Scientist: The target is CVV10_02780, a YcgL domain-containing protein from Gammaproteobacteria, and the binder is a nanobody, numbered sequentially along its chain.

Target, possibly one domain of the protein: MDDKRLLCTVYRSPKREGMYLYVRKDADLGELPEGLRKVFGAPALAMNLLLHAGRPLARVPVETVMTAIREQGFYLQMPPAESEPPLPLARNPDDA

Starting nanobody: EVQLVESGGGLVQAGGSLRLSCVASGIGANTDAMAWYRQPPGNERDWVATIIDKITMYADSVKGRFTVSRDNAKNTLYLQMNSLEPEDTATYYCWDIDKDIWGQGTLVTVSS

Modelled complex:
């Protein structure tokens, strides 16, 4: 596996709008901490995403997410307190 | 009904330290999945730190300066804040993520 790339699955929380869970694509969600599974609820698939330095994320450095997935098996993106659509991908100048 | 009460806020000079507490009380109270948010004056409430089971997470702006912890025997969540900067001035709130319950907040003012 290329160390500079990581294929992940992004899940959305049905219980907490704006909360996202990033895991390796083939991850066993049953291995996640029980407390995390309880607060997150039944994961709803949002997207599959190839993480690498050339793909900035909207709210967090991509390297932070990749490191978390490699070291602990997941990255949990906490919701903002205000209603703001937290897209996993950063908007760039080419987006309409 | 579960209630959260923050305390430990106050006025501190830049470079100083404070420890905030959040006590969870009532039937069913626990500190299993908790977060700290803060609201600077005139701004939106922003995420600061989270503790779920043994996992701690921090916003980049506070990493290395703030530590979230808890004492399960006391149903109390803590935020140790070191090397405080004027930009840390805010009302700090604790949030029970699973129950979706917020405390009323504690004001921290960092003077330069």
């Amino acid at each position: 596996m290329d160390d500079k790339r990581l294929l992940c699955t992004v899940y959305r929380s049905p219980k907490r709008e704006g909360m996202y869970l990033y895991v390796r694509k083939d991850a066993d969600l049953g291995e996640l901490p029980e407390g995390l599974r309880k607060v997150f609820g039944a994961p709803a698939l949002a997207m599959n995403l190839l993480l690498h330095a050339g793909r900035p994320l909207a709210r967090v450095p991509v390297e932070t997410v990749m490191t978390a997935i490699r070291e602990q098996g997941f990255y949990l993106q906490m919701p903002p307190a205000e209603s703001e659509p937290p897209l996993p991908l950063a908007r760039n100048p080419d987006d309409a | 009904e579960v209630q959260l009460v923050e305390s430990g806020g106050g006025l501190v000079q830049a470079g100083g330290s404070l420890r905030l507490s959040c006590v969870a009380s009532g039937i069913g109270a626990n500190t299993d999945a908790m977060a700290w948010y803060r609201q600077p004056p005139g701004n939106e409430r922003d995420w600061v730190a989270t503790i779920i089971d043994k996992i701690t997470m921090y916003a980049d702006s506070v990493k290395g300066r703030f530590t979230v912890s808890r004492d399960n025997a006391k149903n109390t969540l803590y935020l140790q804040m070191n090397s405080l900067e004027p930009e840390d001035t805010a009302t700090y709130y604790c949030w029970d993520i699973d129950k979706d319950i917020w405390g009323q907040g504690t004001l921290v003012t960092v003077s330069s």

What is the site like?

Colleague: It takes in the target's helix from Gly35 to Val39, its strand and loops from Phe74 to Ala81, and its loop residue Arg16. The nanobody meets it with CDR2, CDR3 and some framework. Every structure and outcome here is computed, with no lab measurement behind it.

Scientist: With the starting design as the reference, what does I52P/I55T in CDR2 do?

Colleague: Predicted affinity falls sharply. In the reference, Ile52 lies against the target's Gly35 and Leu36, and Ile55 against its Phe74. The mutant cannot be placed reliably. Proline may distort the loop, and threonine offers less hydrophobic surface.

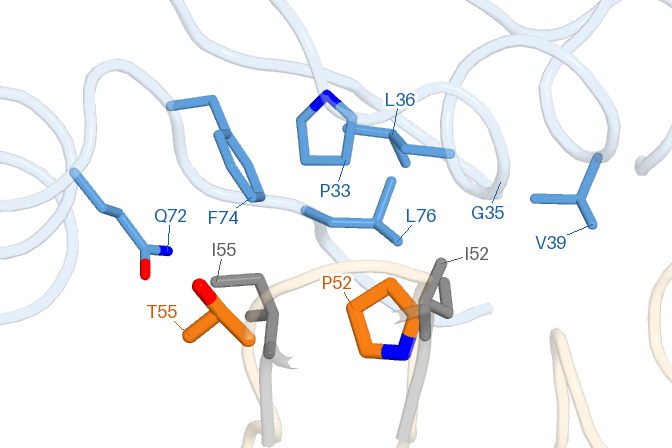
I52P/I55T laid onto the reference pose near target Gly35, Leu36 and Phe74, with old side chains gray, new ones orange and target residues blue. These views use one predicted model apiece and draw its polar contacts as dashes; the text goes by what most predictions agree on, which may be fewer bonds.

Scientist: And W95F/D98N in CDR3?

Colleague: The modelled interaction is about unchanged. Phe95 loses tryptophan's contacts with the target's Arg16, Met78 and Pro79, while neutral Asn98 gives up aspartate's salt bridges to its Lys15 and Lys38. New framework contacts, Asp60 with target Pro61 and Trp102 with target Ala81, may compensate.

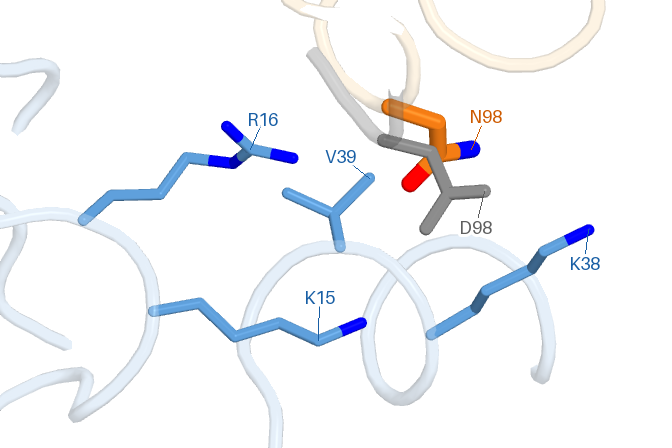
D98N beside target Lys15, Arg16, Lys38 and Val39.

Scientist: What about T50L/D100Y, in CDR2 and CDR3?

Colleague: Predicted affinity holds level. Leu50 rests on the target's Met78 and Tyr100 on its Arg16, as the old residues do, so the added bulk finds no new partner.

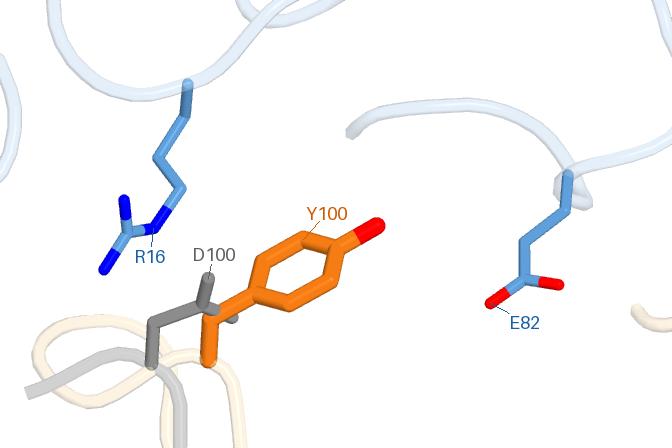
D100Y with target Arg16 and Glu82.

Scientist: How does M57Q/I97V fare, in the same two loops?

Colleague: The modelled interaction gets stronger, and this becomes the reference. Met57 only leans on the target's Leu76 and Met78, whereas Gln57 hydrogen-bonds to its Gln72 and Leu76 backbone while lying along Tyr75 and Leu76. An amide suits a strand's exposed backbone. Val97 keeps isoleucine's backbone bond to target Arg16 and its contacts with Val39 and Met78, so glutamine looks the likelier cause.

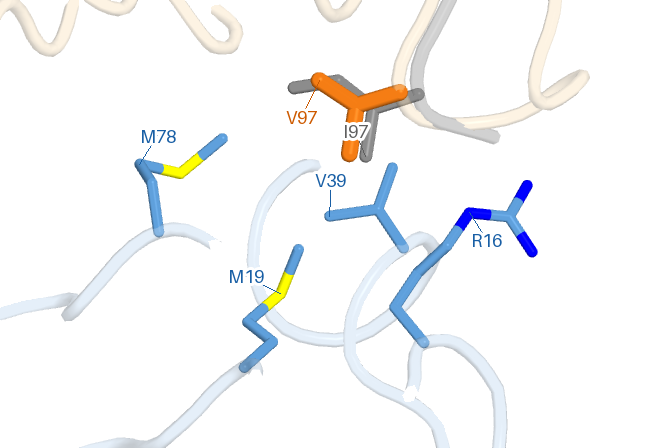
I97V among target Arg16, Met19, Val39 and Met78.

Scientist: What happens with D53H/Q57S in CDR2?

Colleague: The mutant is far less likely to bind, by the model. Asp53's hydrogen bond to the target's Gly35 backbone disappears along with Gln57's bonds, and neither replacement keeps a steady contact. Serine is probably too short to reach.

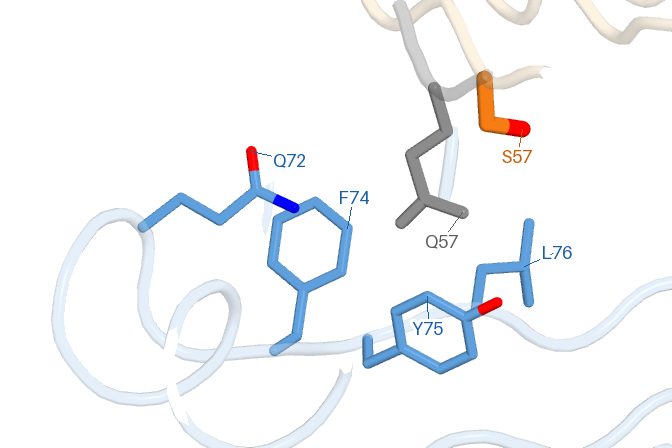
Q57S near target Gln72, Tyr75 and Leu76.

Scientist: And Q57W/D100Q?

Colleague: Predicted affinity drops steeply. Trp57 still bonds to the target's Leu76 backbone but loses its Gln72 and Tyr75, suggesting that a rigid ring cannot do the amide's whole job. Gln100 stays against target Arg16, though without aspartate's charge, and the binder's Trp95 loses that arginine.

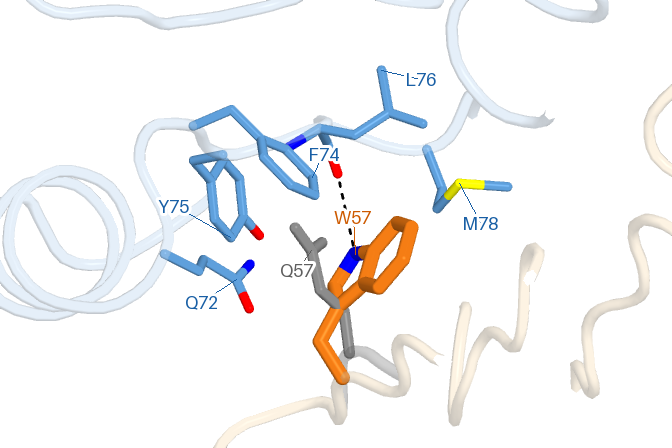
Q57W near target Gln72, Tyr75, Leu76 and Met78.

Scientist: What does T50M/D100W give?

Colleague: A weaker modelled interaction. Met50 keeps the target's Met78 and adds its Leu76. Trp100 takes aspartate's place against target Arg16, and Trp95 again loses contact there. That may outweigh the gain, though the two mutations cannot be separated.

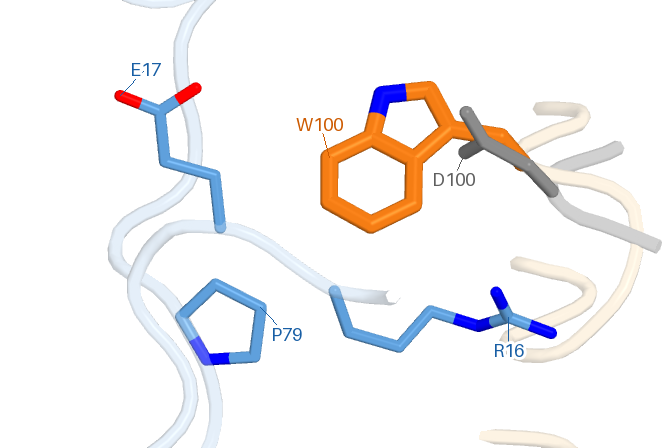
D100W with target Arg16, Glu17 and Pro79.

Scientist: How about T50S/I52N in CDR2?

Colleague: Predicted affinity falls a long way, and no dependable pose emerges. Serine removes a methyl group beside the target's Met78, and asparagine puts a polar group where isoleucine meets its Gly35 and Leu36. Both plausibly weaken hydrophobic packing.

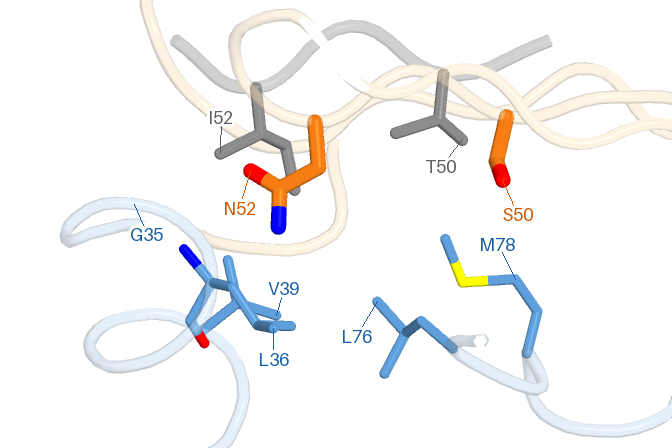
T50S/I52N near target Gly35, Leu36 and Met78.

Scientist: And A33S in CDR1, combined with V97I?

Colleague: By the model, binding is about as likely as before. Ser33, like alanine, only grazes the target's helix. Ile97 makes the same contacts as valine, which supports crediting the earlier gain to Gln57.

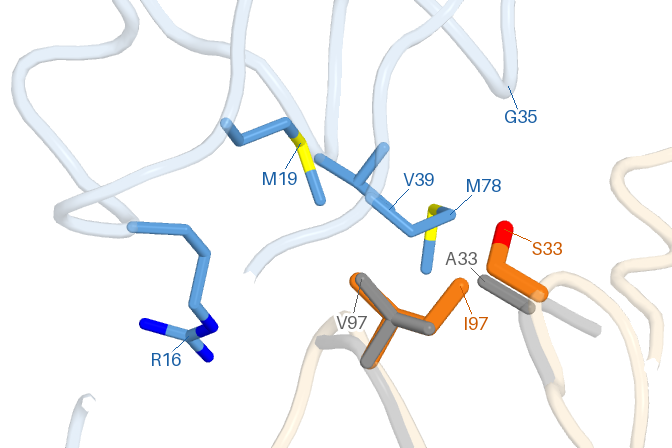
A33S/V97I with target Arg16, Gly35, Val39 and Met78.

Scientist: What comes of I55F/Q57R?

Colleague: The modelled interaction weakens. Phe55 meets the target's Pro33 and Phe74 just as isoleucine does, but Arg57 retains only target Tyr75 and none of glutamine's hydrogen bonds. The binder's Ile52 also loses target Leu36. Being long and polar seems insufficient at position 57.

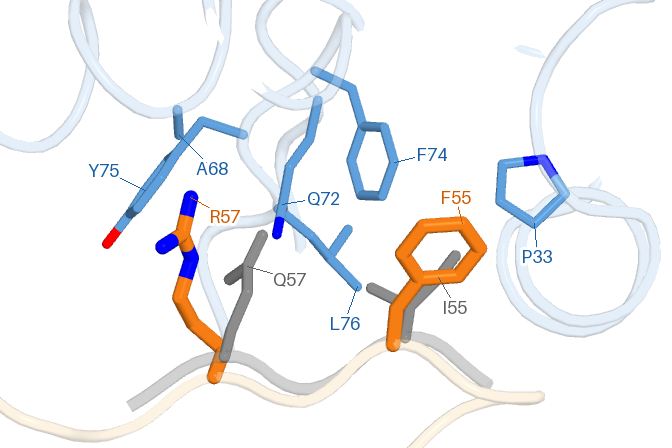
I55F/Q57R near target Pro33, Gln72, Phe74, Tyr75 and Leu76.

Scientist: And I55V/D98E?

Colleague: Predicted affinity is essentially unmoved. The smaller Val55 keeps the target's Phe74 but lets go of its Pro33. Glu98 preserves the backbone bond to target Arg16 and the Val39 contact, and its longer chain also reaches Lys38.

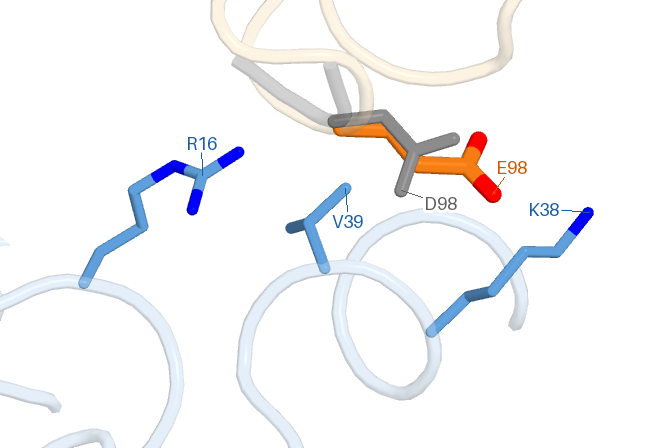
D98E beside target Arg16, Lys38 and Val39.

Scientist: What does I52V/D53Y do?

Colleague: It lowers predicted affinity. Val52 touches the target's Val39 in place of its Gly35 and Leu36. Tyr53 trades aspartate's hydrogen bond to that glycine's backbone for packing against it, and the binder's Asp98 loses target Val39.

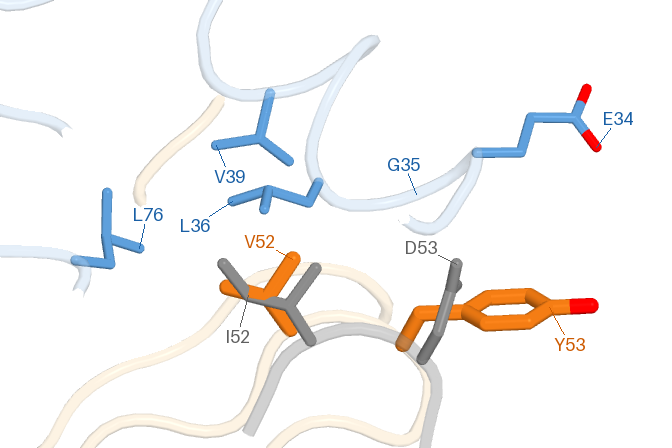
I52V/D53Y near target Gly35, Leu36 and Val39.

Scientist: How does A35L in CDR1 go with I55L?

Colleague: The modelled interaction gets much weaker. The binder's Ala35 just brushes target Met78, whereas Leu35 presses on it and may crowd the interface. Leu55 keeps target Phe74 but not Pro33. Gln57 also loses its packing with target Leu76, and Asp98 with target Val39.

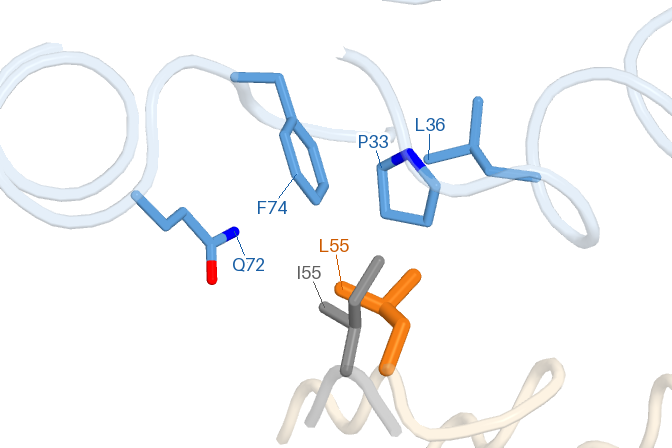
I55L near target Pro33, Leu36 and Phe74.

Scientist: What about T31L in CDR1 with D53Y?

Colleague: Predicted affinity rises, making this the reference. Tyr53 replaces aspartate's hydrogen bond with contacts to the target's Gly35 and Val39, and glycine leaves room for a ring to lie against a helix. The binder's Ile52 shifts to target Val39, joined by Ala33, while Val97 leaves it. Position 31 makes no steady contact before or after. Since D53Y also appears in the weaker I52V mutant, tyrosine may need Ile52 beside it, or Leu31 may help indirectly.

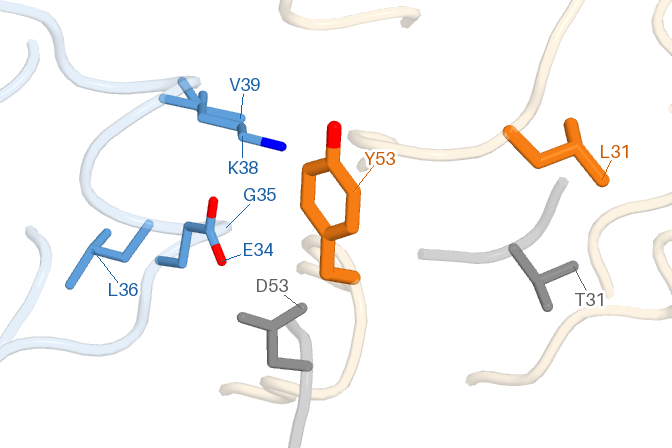
T31L/D53Y near target Gly35, Leu36, Lys38 and Val39.

Scientist: And I52P/D98S?

Colleague: Binding becomes far less likely, by the model, with no reliable pose. In the reference, Ile52 contacts the target's Val39 and the Asp98 backbone bonds to its Arg16. Serine could in principle keep that bond, so proline, present in another unplaceable mutant, is the stronger suspect.

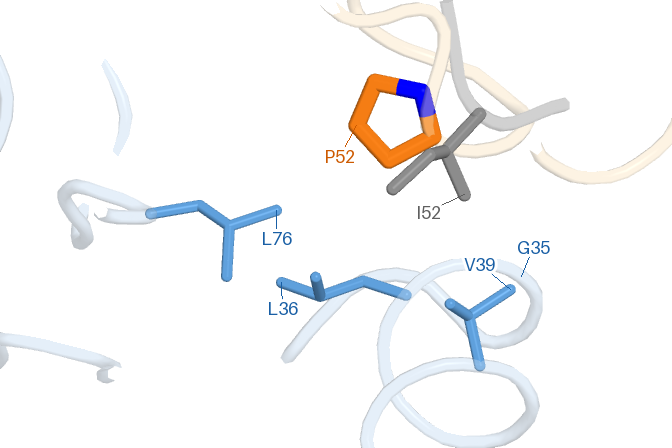
I52P laid onto the reference pose near target Gly35, Leu36 and Val39.

Scientist: What is the effect of I55V/D98Q?

Colleague: The modelled interaction strengthens, and the reference takes on both mutations. Val55 keeps the target's Pro33 and Phe74 but releases its Leu36, which the binder's Ile52 regains. Gln98 retains the backbone bond to target Arg16 and adds contact with Val39, probably through its greater length. I55V with D98E is neutral on an earlier reference, so the gain may depend on glutamine or on the changed surroundings.

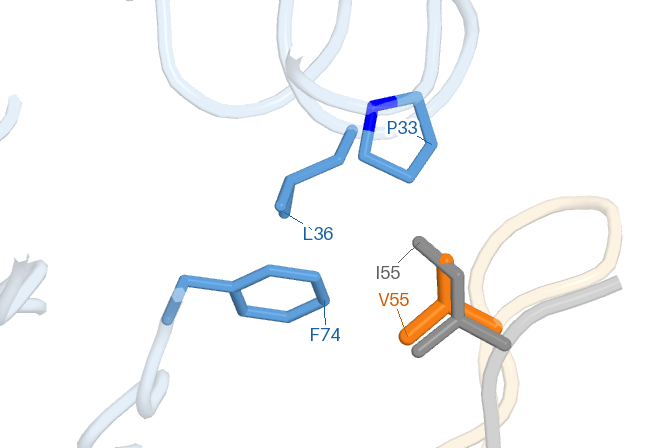
I55V near target Pro33, Leu36 and Phe74.

Scientist: And Q57N with K99S in CDR3?

Colleague: Predicted affinity plunges. Asn57, one carbon shorter than glutamine, bonds to the target's Tyr75 in place of its Gln72 and Leu76. Ser99 loses lysine's faint contact with target Arg16. The pose shifts, with the framework gaining target Pro80 and Glu82 while Trp47 leaves target Met78. Glutamine's reach seems to matter.

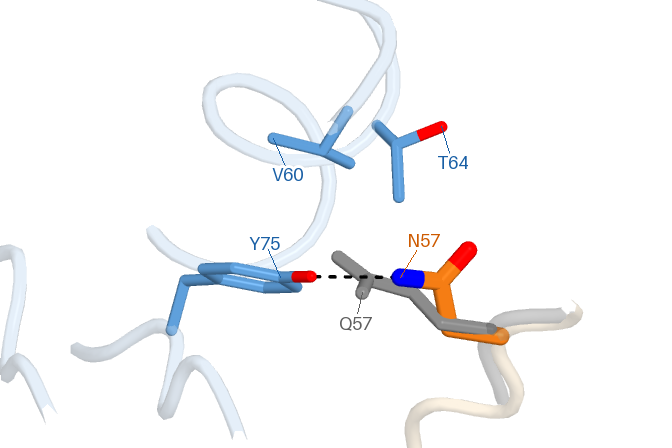
Q57N near target Val60, Thr64 and Tyr75, with the old binder laid onto the new pose.

Scientist: What does V97P/D100P do?

Colleague: The modelled interaction becomes far weaker, and the pose moves. Pro97 touches the target's Met78 but loses valine's backbone bond to its Arg16, consistent with proline lacking an amide hydrogen. Pro100 meets target Pro85 and forfeits the salt bridge that Asp100 makes with Arg16 in this reference. Trp95 loses that arginine too.

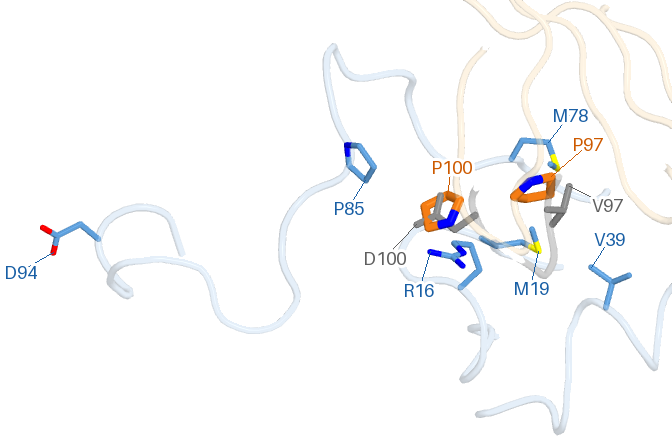
V97P/D100P near target Arg16, Val39, Met78 and Pro85.

Scientist: Which design comes out best overall?

Colleague: The one carrying T31L/D53Y/I55V/M57Q/I97V/D98Q. Its predicted affinity is far above the starting design's, and its modelled interface is confident.

Final nanobody: EVQLVESGGGLVQAGGSLRLSCVASGIGANLDAMAWYRQPPGNERDWVATIIYKVTQYADSVKGRFTVSRDNAKNTLYLQMNSLEPEDTATYYCWDVQKDIWGQGTLVTVSS

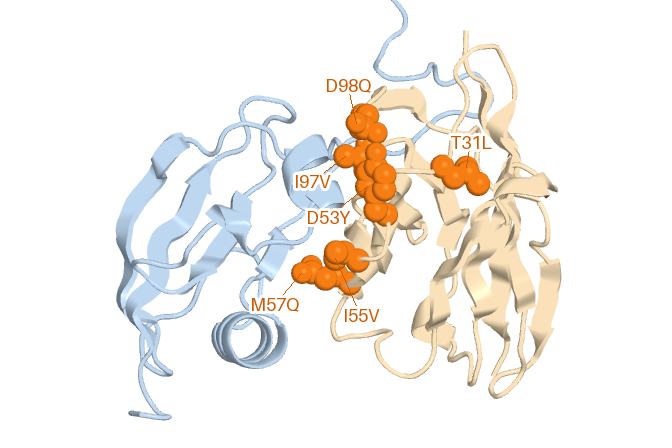
The final complex, with the target pale blue, the binder pale orange and side chains that differ from the start as orange spheres.

Scientist: So what does this target want from a binder?

Colleague: The predictions favor glutamine at binder position 57, bonding to the target's Gln72 and Leu76 backbone. Against the target's helix they favor Ile52 together with Tyr53, and beside its Pro33 and Phe74 a modest hydrophobic residue such as Val55.

Target Arg16 is held by the backbone of binder positions 97 and 98, with valine or isoleucine at the first and glutamine in the best design at the second. Asp100 adds a salt bridge and Trp95 adds packing, though mutants replacing either can break even. The binder's Trp47 and Thr50 cover target Met78, and its Tyr37, Arg45 and Trp102 meet target Ala81.

The predictions argue against proline at binder positions 52, 97 and 100, against polar or smaller residues at 52, against bulk at 35, and against serine, asparagine, arginine or tryptophan at 57. Because the mutations come in pairs, each of these preferences remains an inference.